Substitutions in a minibinder against a Natrinema protein

The target is a twin-arginine translocation signal domain-containing protein from Natrinema.

Target sequence: MDRRGFLTTIGCSSVLGFSGCSMSGKNKQVKTTHRHIKSSSVWNGISSDVSQTIFVPDVVLKNSHANIHTTIDISGPENMDLKPKKTTVMLIIDNIVDRWNREWDGSNQQSGTLAAELDGGGTVSIVSQTTFASGGSVDTTRYEELTPSSG

Starting binder: MSELQKRVRELLVKYSDDLAKKYKLAPKIDFEEAEVKKVLFSILDDGEKWLILIKKKNGEYVPFFIKADSELGKEIKKVVEEFQ

The two are predicted to dock like this:
Amino acid sequence: MDRRGFLTTIGCSSVLGFSGCSMSGKNKQVKTTHRHIKSSSVWNGISSDVSQTIFVPDVVLKNSHANIHTTIDISGPENMDLKPKKTTVMLIIDNIVDRWNREWDGSNQQSGTLAAELDGGGTVSIVSQTTFASGGSVDTTRYEELTPSSG
Amino acid sequence: MSELQKRVRELLVKYSDDLAKKYKLAPKIDFEEAEVKKVLFSILDDGEKWLILIKKKNGEYVPFFIKADSELGKEIKKVVEEFQ
């Protein structure tokens, strides 16, 4: 059973099509409409029944500065003792422009914010690698097209 | 694709059986029909890696973290250095 690519349903709940009121000048905060295209995972030394999901619950764009809120979920079959160790999340435009790291503490989610300069929006990739106590890893990519609301 | 990206795709084709085995890809990825989107150097806690993002023919994006000290990683470095 392929557990990749379920962000479309969550993308609806995180729809970023709420247009902020356009303010005069360039110093405004607007929500960016984005379209989740696809995500996929690659497993190295760990069962493909392990699921990593990249959530983007919020994107805030202000004066070409974007803050992209991300949450990483790790799950698997109820009889599997998942021991995630560390997650590294990277924001990629032309290069890796920001990242965050989290050591896992027994929760099933880790969150952070990625920041970038986006002149009028653009295409970004979010890549997450989670390593496990076993030495294995799951690597996941979420591809986003970010479009500022017109105003 | 850039010439650098085409060269890296040739390396992914060359190493496709090794990649399929390491990442347990079934079916094996047809790298000849894929687009290399990014070739990036990254430093992780367990060492230096090349992050290779590809787009498969079906539109799916796939990340590969390739150890910089692996045979493939060393060949990627040589290609990248030709374009610096």

However plausible they look, all structures and binding effects here are computed, not measured.

L40R+N58Q versus the starting design, our current lead: a large predicted advantage to the lead. Binder Leu40 rests against target Ile92 and Asn95, and binder Asn58 makes a backbone hydrogen bond to target Lys38. The variant cannot be placed reliably. Charged arginine may suit Ile92 poorly, but either substitution could be responsible.

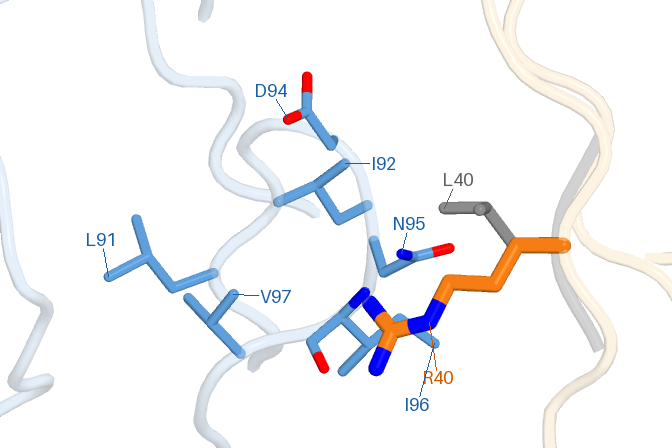
L40R overlaid on the earlier pose near target Ile92 and Asn95, with the old side chain gray, the new one orange and target residues blue. In every panel, a dashed line is a polar contact in that particular model; the text counts only contacts that most of the models share.

Under L44K+D45P, predicted affinity moves sharply downward. The binder's Leu44 grazes target Thr88, Met90, Arg99 and Gln129, while its Asp45 forms a salt bridge with target Lys86. No dependable complex emerges, but proline cannot keep that bridge, and lysine could bring positive charge near Arg99.

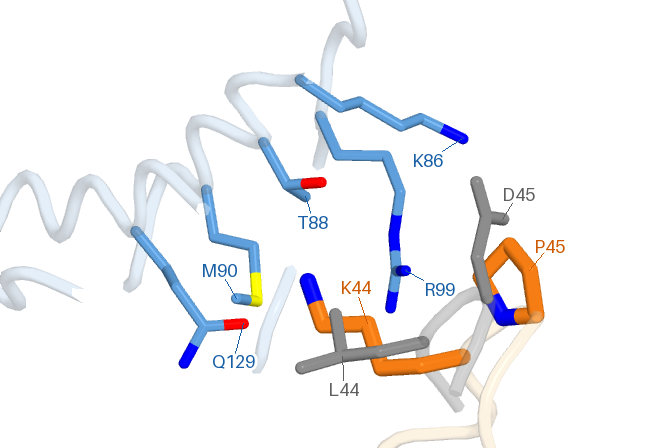
L44K+D45P overlaid on the earlier pose, with target Lys86, Met90 and Arg99.

What K22M+E60Q produces is much weaker predicted binding. In the lead, the binder's helical Lys22 lies against target Asn44, and its Glu60 against target Ser40. Both substitutions remove a charge, but the variant's placement is too uncertain to show which matters.

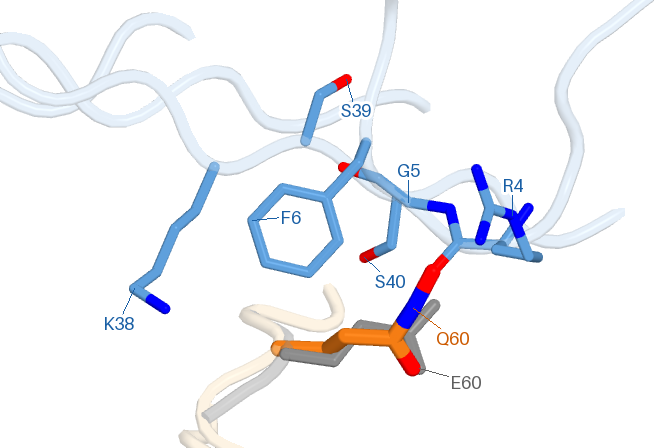
E60Q with target Lys38, Ser39 and Ser40.

For K22V, the computed verdict is strongly unfavorable, again without a trustworthy binding geometry. This time position 22 changes alone. Valine is short and less comfortable in a helix, so it may fail to reach target Asn44 or unsettle the binder itself.

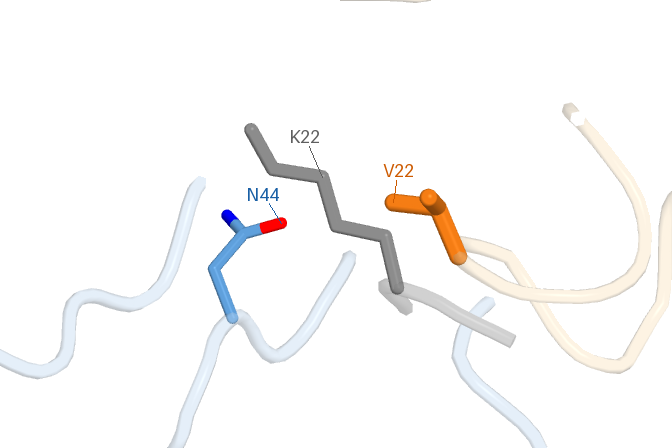
K22V with target Asn44.

Variant L40V+E60Y is predicted to lower affinity greatly. Valine shortens the side chain that meets target Ile92, and tyrosine puts a bulky ring where glutamate meets target Ser40. Either could spoil the fit, and the model settles on no clear arrangement.

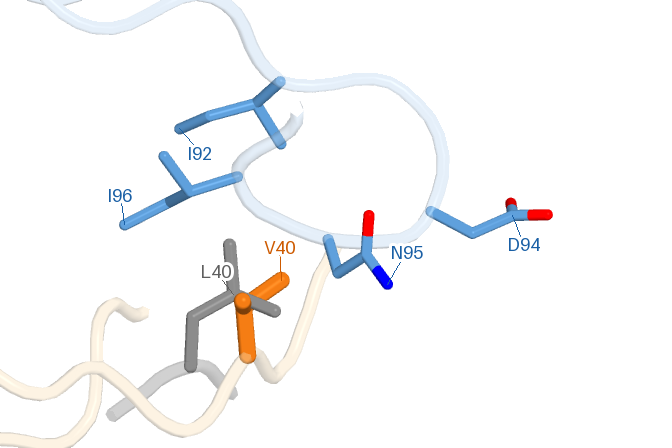
L40V with target Ile92 and Asn95.

Following F41I+L51R, predicted affinity decreases steeply relative to the lead. Binder Phe41 only brushes target Ile96, whereas binder Leu51 sits against target Val127. The new contacts are unknown, though a charge facing that hydrophobic valine is a reasonable suspect.

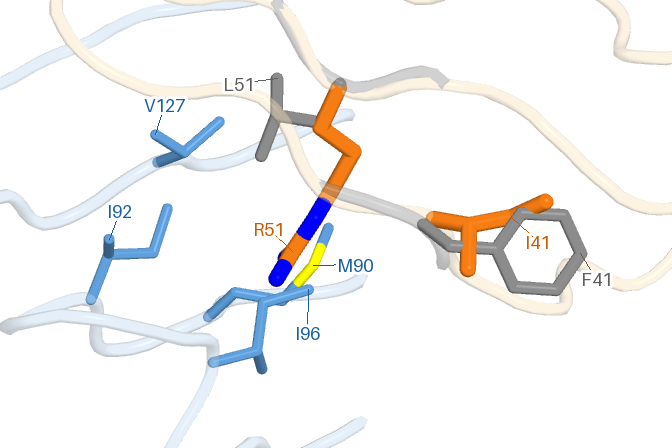
F41I+L51R overlaid on the earlier pose, with target Ile92, Ile96 and Val127.

K38Y+V62H versus the lead: the prediction heavily favors the lead. Binder Lys38 lies along target Ile92 and hydrogen-bonds to the backbone of Ile93, while binder Val62 skims target Ser40, Val42 and Thr141. Tyrosine lacks lysine's flexible reach and charged tip, but with no credible complex, the histidine cannot be cleared either.

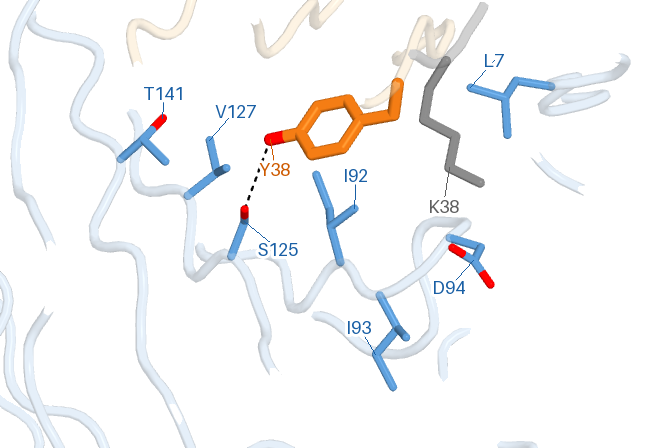
K38Y with target Ile92, Ile93 and Asp94.

Under F41V, modelled affinity hardly moves, and the lead stays. Valine makes the same glancing contact with target Ile96 as phenylalanine. The ring seems dispensable, which points toward L51R as the problem in the earlier pair.

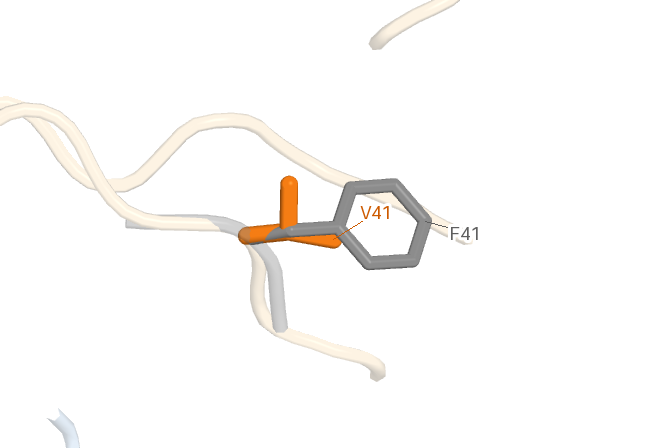
F41V, with no target residue close enough to draw.

L40V+L44E yields far weaker predicted binding and no reliable placement. It shortens the binder's leucine at target Ile92 and puts a charge in place of the one near target Met90. Every variant altering Leu40 has fared badly, though always alongside another substitution.

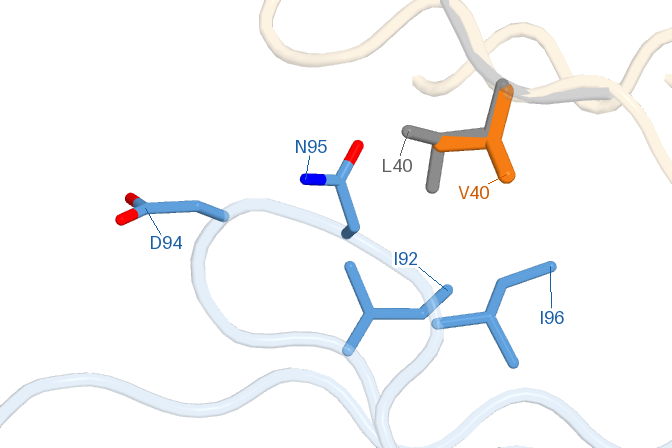
L40V overlaid on the earlier pose, with target Ile92 and Asn95.

Looking at Y61H, the computed verdict is strongly favorable, and it becomes the current lead. The binder's histidine keeps tyrosine's contact with target Tyr143 but loses the backbone hydrogen bond to target Ser40. Elsewhere, binder Leu44 closes onto target Met90. A smaller ring may let the binder seat better, although these contacts do not fully explain so large a gain.

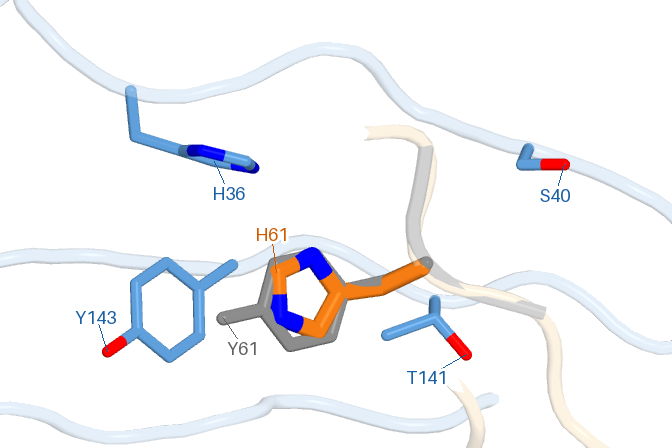
Y61H with target Ser40, Thr141 and Tyr143.

Variant A34V+V62L is predicted to enhance affinity and takes over as lead. Binder position 34, in a loop, has no lasting target contact before or after. On the binder's third strand, Leu62 presses against target Ser40 and Val42, which valine only skimmed. The longer hydrophobic side chain probably fills a gap, though A34V could help indirectly.

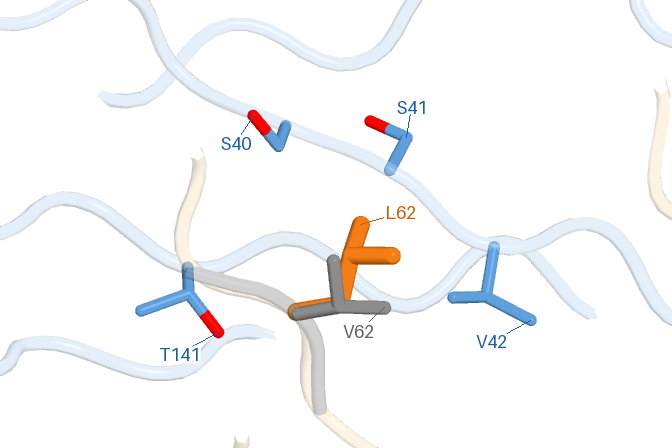
V62L with target Ser40, Ser41 and Val42, the old binder overlaid on the new pose.

Following L25M+I43K, predicted affinity is roughly maintained, and neither substitution is kept. Binder residue 25 trades a faint touch on target Val42 for one on Trp43. Binder Lys43 retains isoleucine's backbone hydrogen bond to target Arg99, as suits a bond that needs no particular side chain. Binder Ser42 also gains a hydrogen bond to Arg99, without evident benefit.

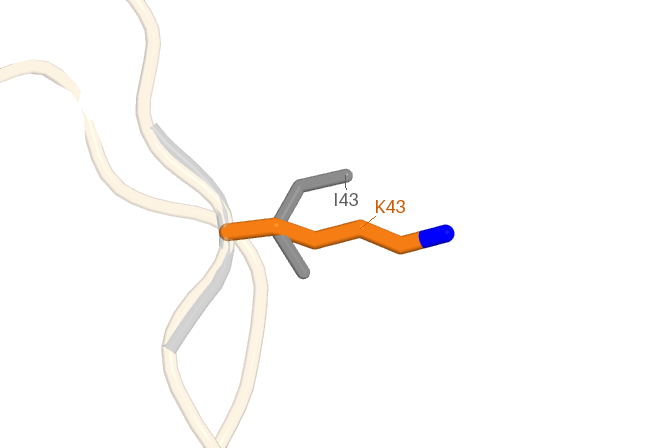
I43K, with no target residue close enough to draw.

L44Q versus the lead: a wide predicted margin for the lead. Glutamine gains a hydrogen bond to target Gln129 but gives up leucine's packing against target Thr88 and Met90, and binder Asp45 stops resting against target Lys86. Together with the lysine and glutamate variants, this suggests that position 44 needs a nonpolar side chain.

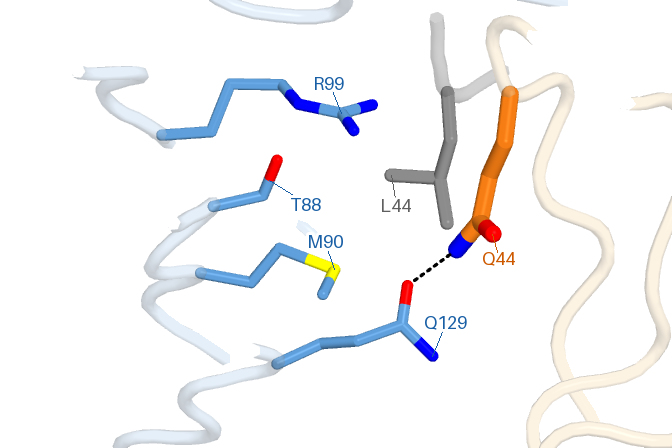
L44Q with target Thr88, Met90 and Gln129.

Under K24L+F64R, computed affinity drops a long way. Binder residue 24 loses its light contact with target Trp43, while Arg64 still meets target Val42 as phenylalanine did. Further off, the binder's Lys22, Leu44 and Leu53 lose their packing with target Asn44, Met90 and Val127, respectively. Such scattered losses suggest that the binder shifts, though which substitution moves it is unclear.

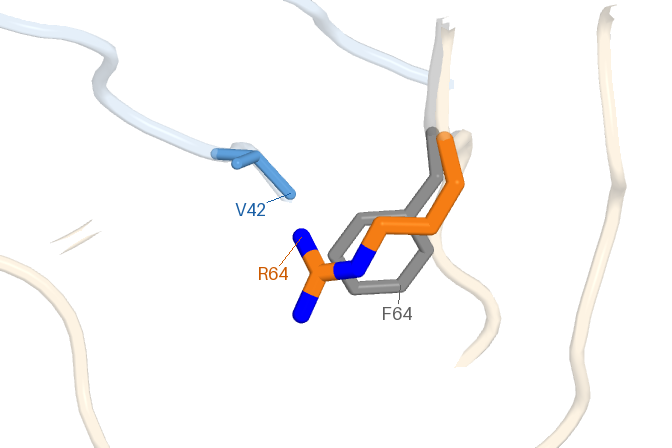
F64R with target Val42.

K38R+H61Q leaves predicted binding essentially unaltered, so the lead stands. Binder Arg38 preserves lysine's interactions with target Ile92 and Ile93, plus the salt bridge to Asp94 seen in the lead, and lies closer against Asp94. Binder Gln61 keeps histidine's contacts with target Thr141 and Tyr143 and adds a hydrogen bond to Ser125, while binder Leu44 eases off target Met90. Both replacements appear to do much the same job as their predecessors.

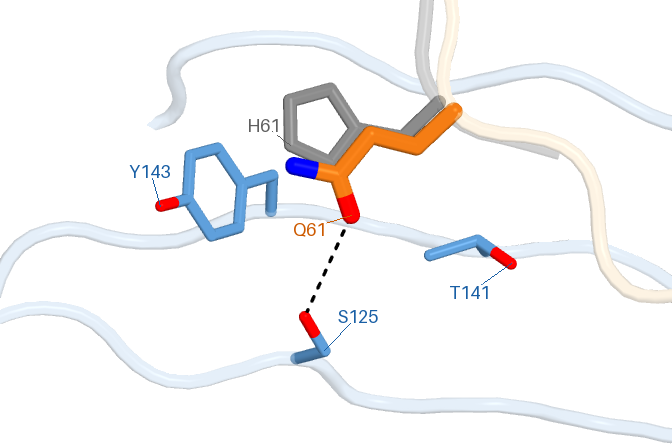
H61Q with target Ser125, Thr141 and Tyr143.

For L25E, the computed verdict is neutral, and it is not carried forward. The binder's glutamate settles against target Trp43, where leucine had only grazed Val42. As with methionine, a different long side chain in this loop seems to add little.

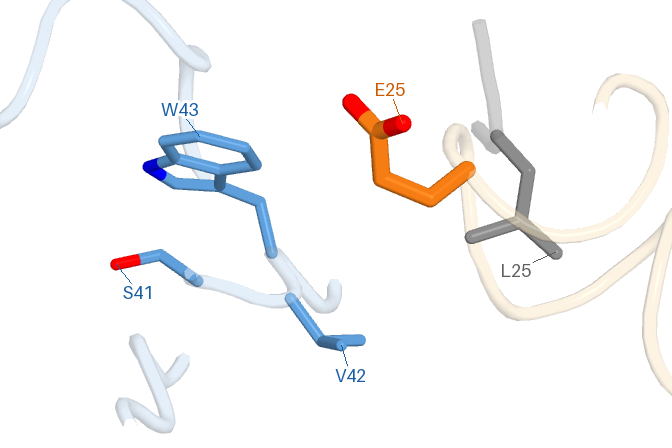
L25E with target Val42 and Trp43.

Variant E60R+H61W is predicted to lower affinity substantially. Binder Arg60 reaches target Lys38 and hydrogen-bonds to Ser40 and the Ser39 backbone. Binder Trp61 keeps target Tyr143 and regains the backbone bond to Ser40, but loses Thr141, and binder Pro63 leaves target Val127. The extra bonds may be outweighed by like charges meeting at target Lys38, or by a ring that, like tyrosine, is too large.

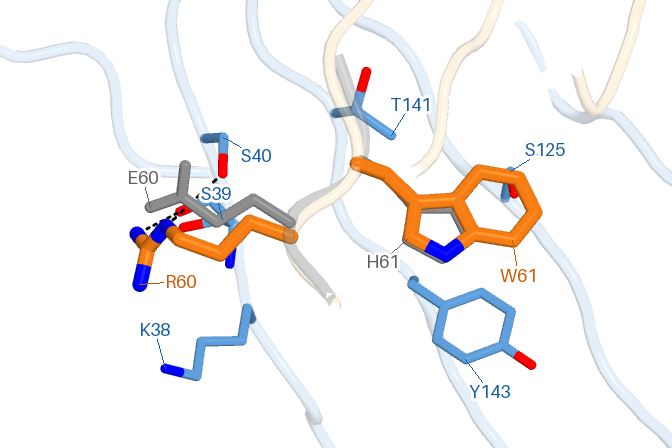
E60R+H61W with target Lys38, Ser40, Thr141 and Tyr143.

Following Y23F+L25A, predicted affinity increases, giving a new lead. Binder Phe23 keeps tyrosine's contacts with target Val42 and Asn44, and binder Ala25 lightly touches target Ser41 and Trp43. Between them, binder Lys24 gains a backbone-to-backbone hydrogen bond with Trp43, although binder Leu44 loses its packing on target Met90. Trimming the side chains may let this loop approach more closely, but neither substitution can be credited alone.

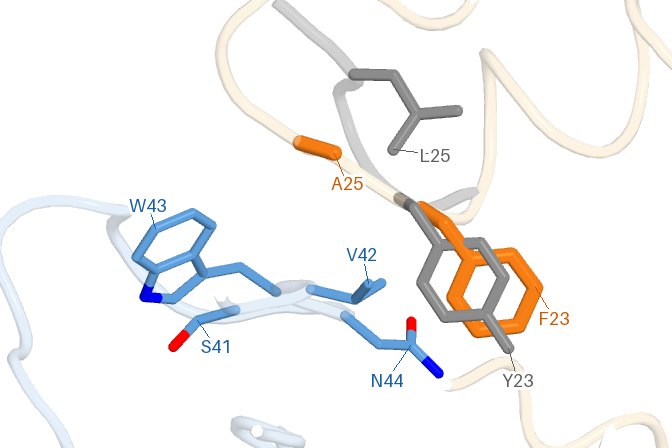
Y23F+L25A with target Ser41, Val42, Trp43 and Asn44.

The best design overall carries Y23F+L25A+A34V+Y61H+V62L and is predicted to bind far better than the start, with a confidently modelled interface.

Final binder: MSELQKRVRELLVKYSDDLAKKFKAAPKIDFEEVEVKKVLFSILDDGEKWLILIKKKNGEHLPFFIKADSELGKEIKKVVEEFQ

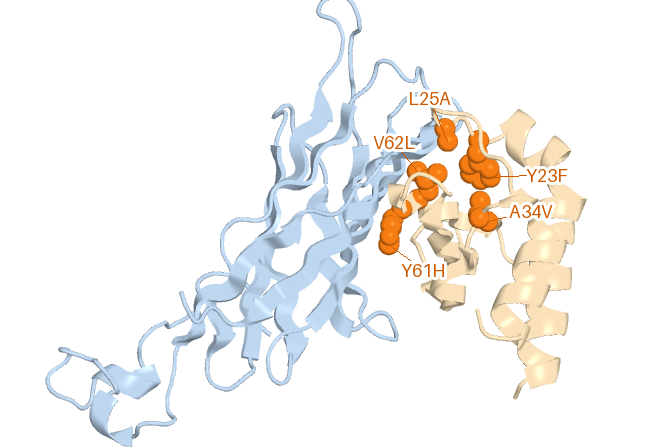
The final complex, with the target pale blue, the binder pale orange and the substituted side chains as orange spheres.

The predictions favor nonpolar coverage of the target's strands. The binder's Leu40 and Leu53 cover target Ile92, its Leu44 meets Thr88, and its Pro63 and Phe65 span Val127 and Asp139, with Phe65 reaching Met90. Its Phe23, Leu62 and Phe64 gather around target Val42. At binder position 61, facing target Thr141 and Tyr143, they favor a medium-sized polar side chain, histidine or perhaps glutamine, over a large aromatic.

They also support keeping lysine or arginine at binder position 38 for target Asp94, aspartate at 45 for target Lys86, and backbone hydrogen bonds from binder residues 24 and 43 to target Trp43 and Arg99. Binder positions 25, 41 and 43 appear tolerant. The clearest substitutions to avoid are a polar residue at 44 and valine at 22. Changing Leu40 or Glu60, or putting arginine at 51 or 64, also looks risky, though that evidence comes only from paired substitutions.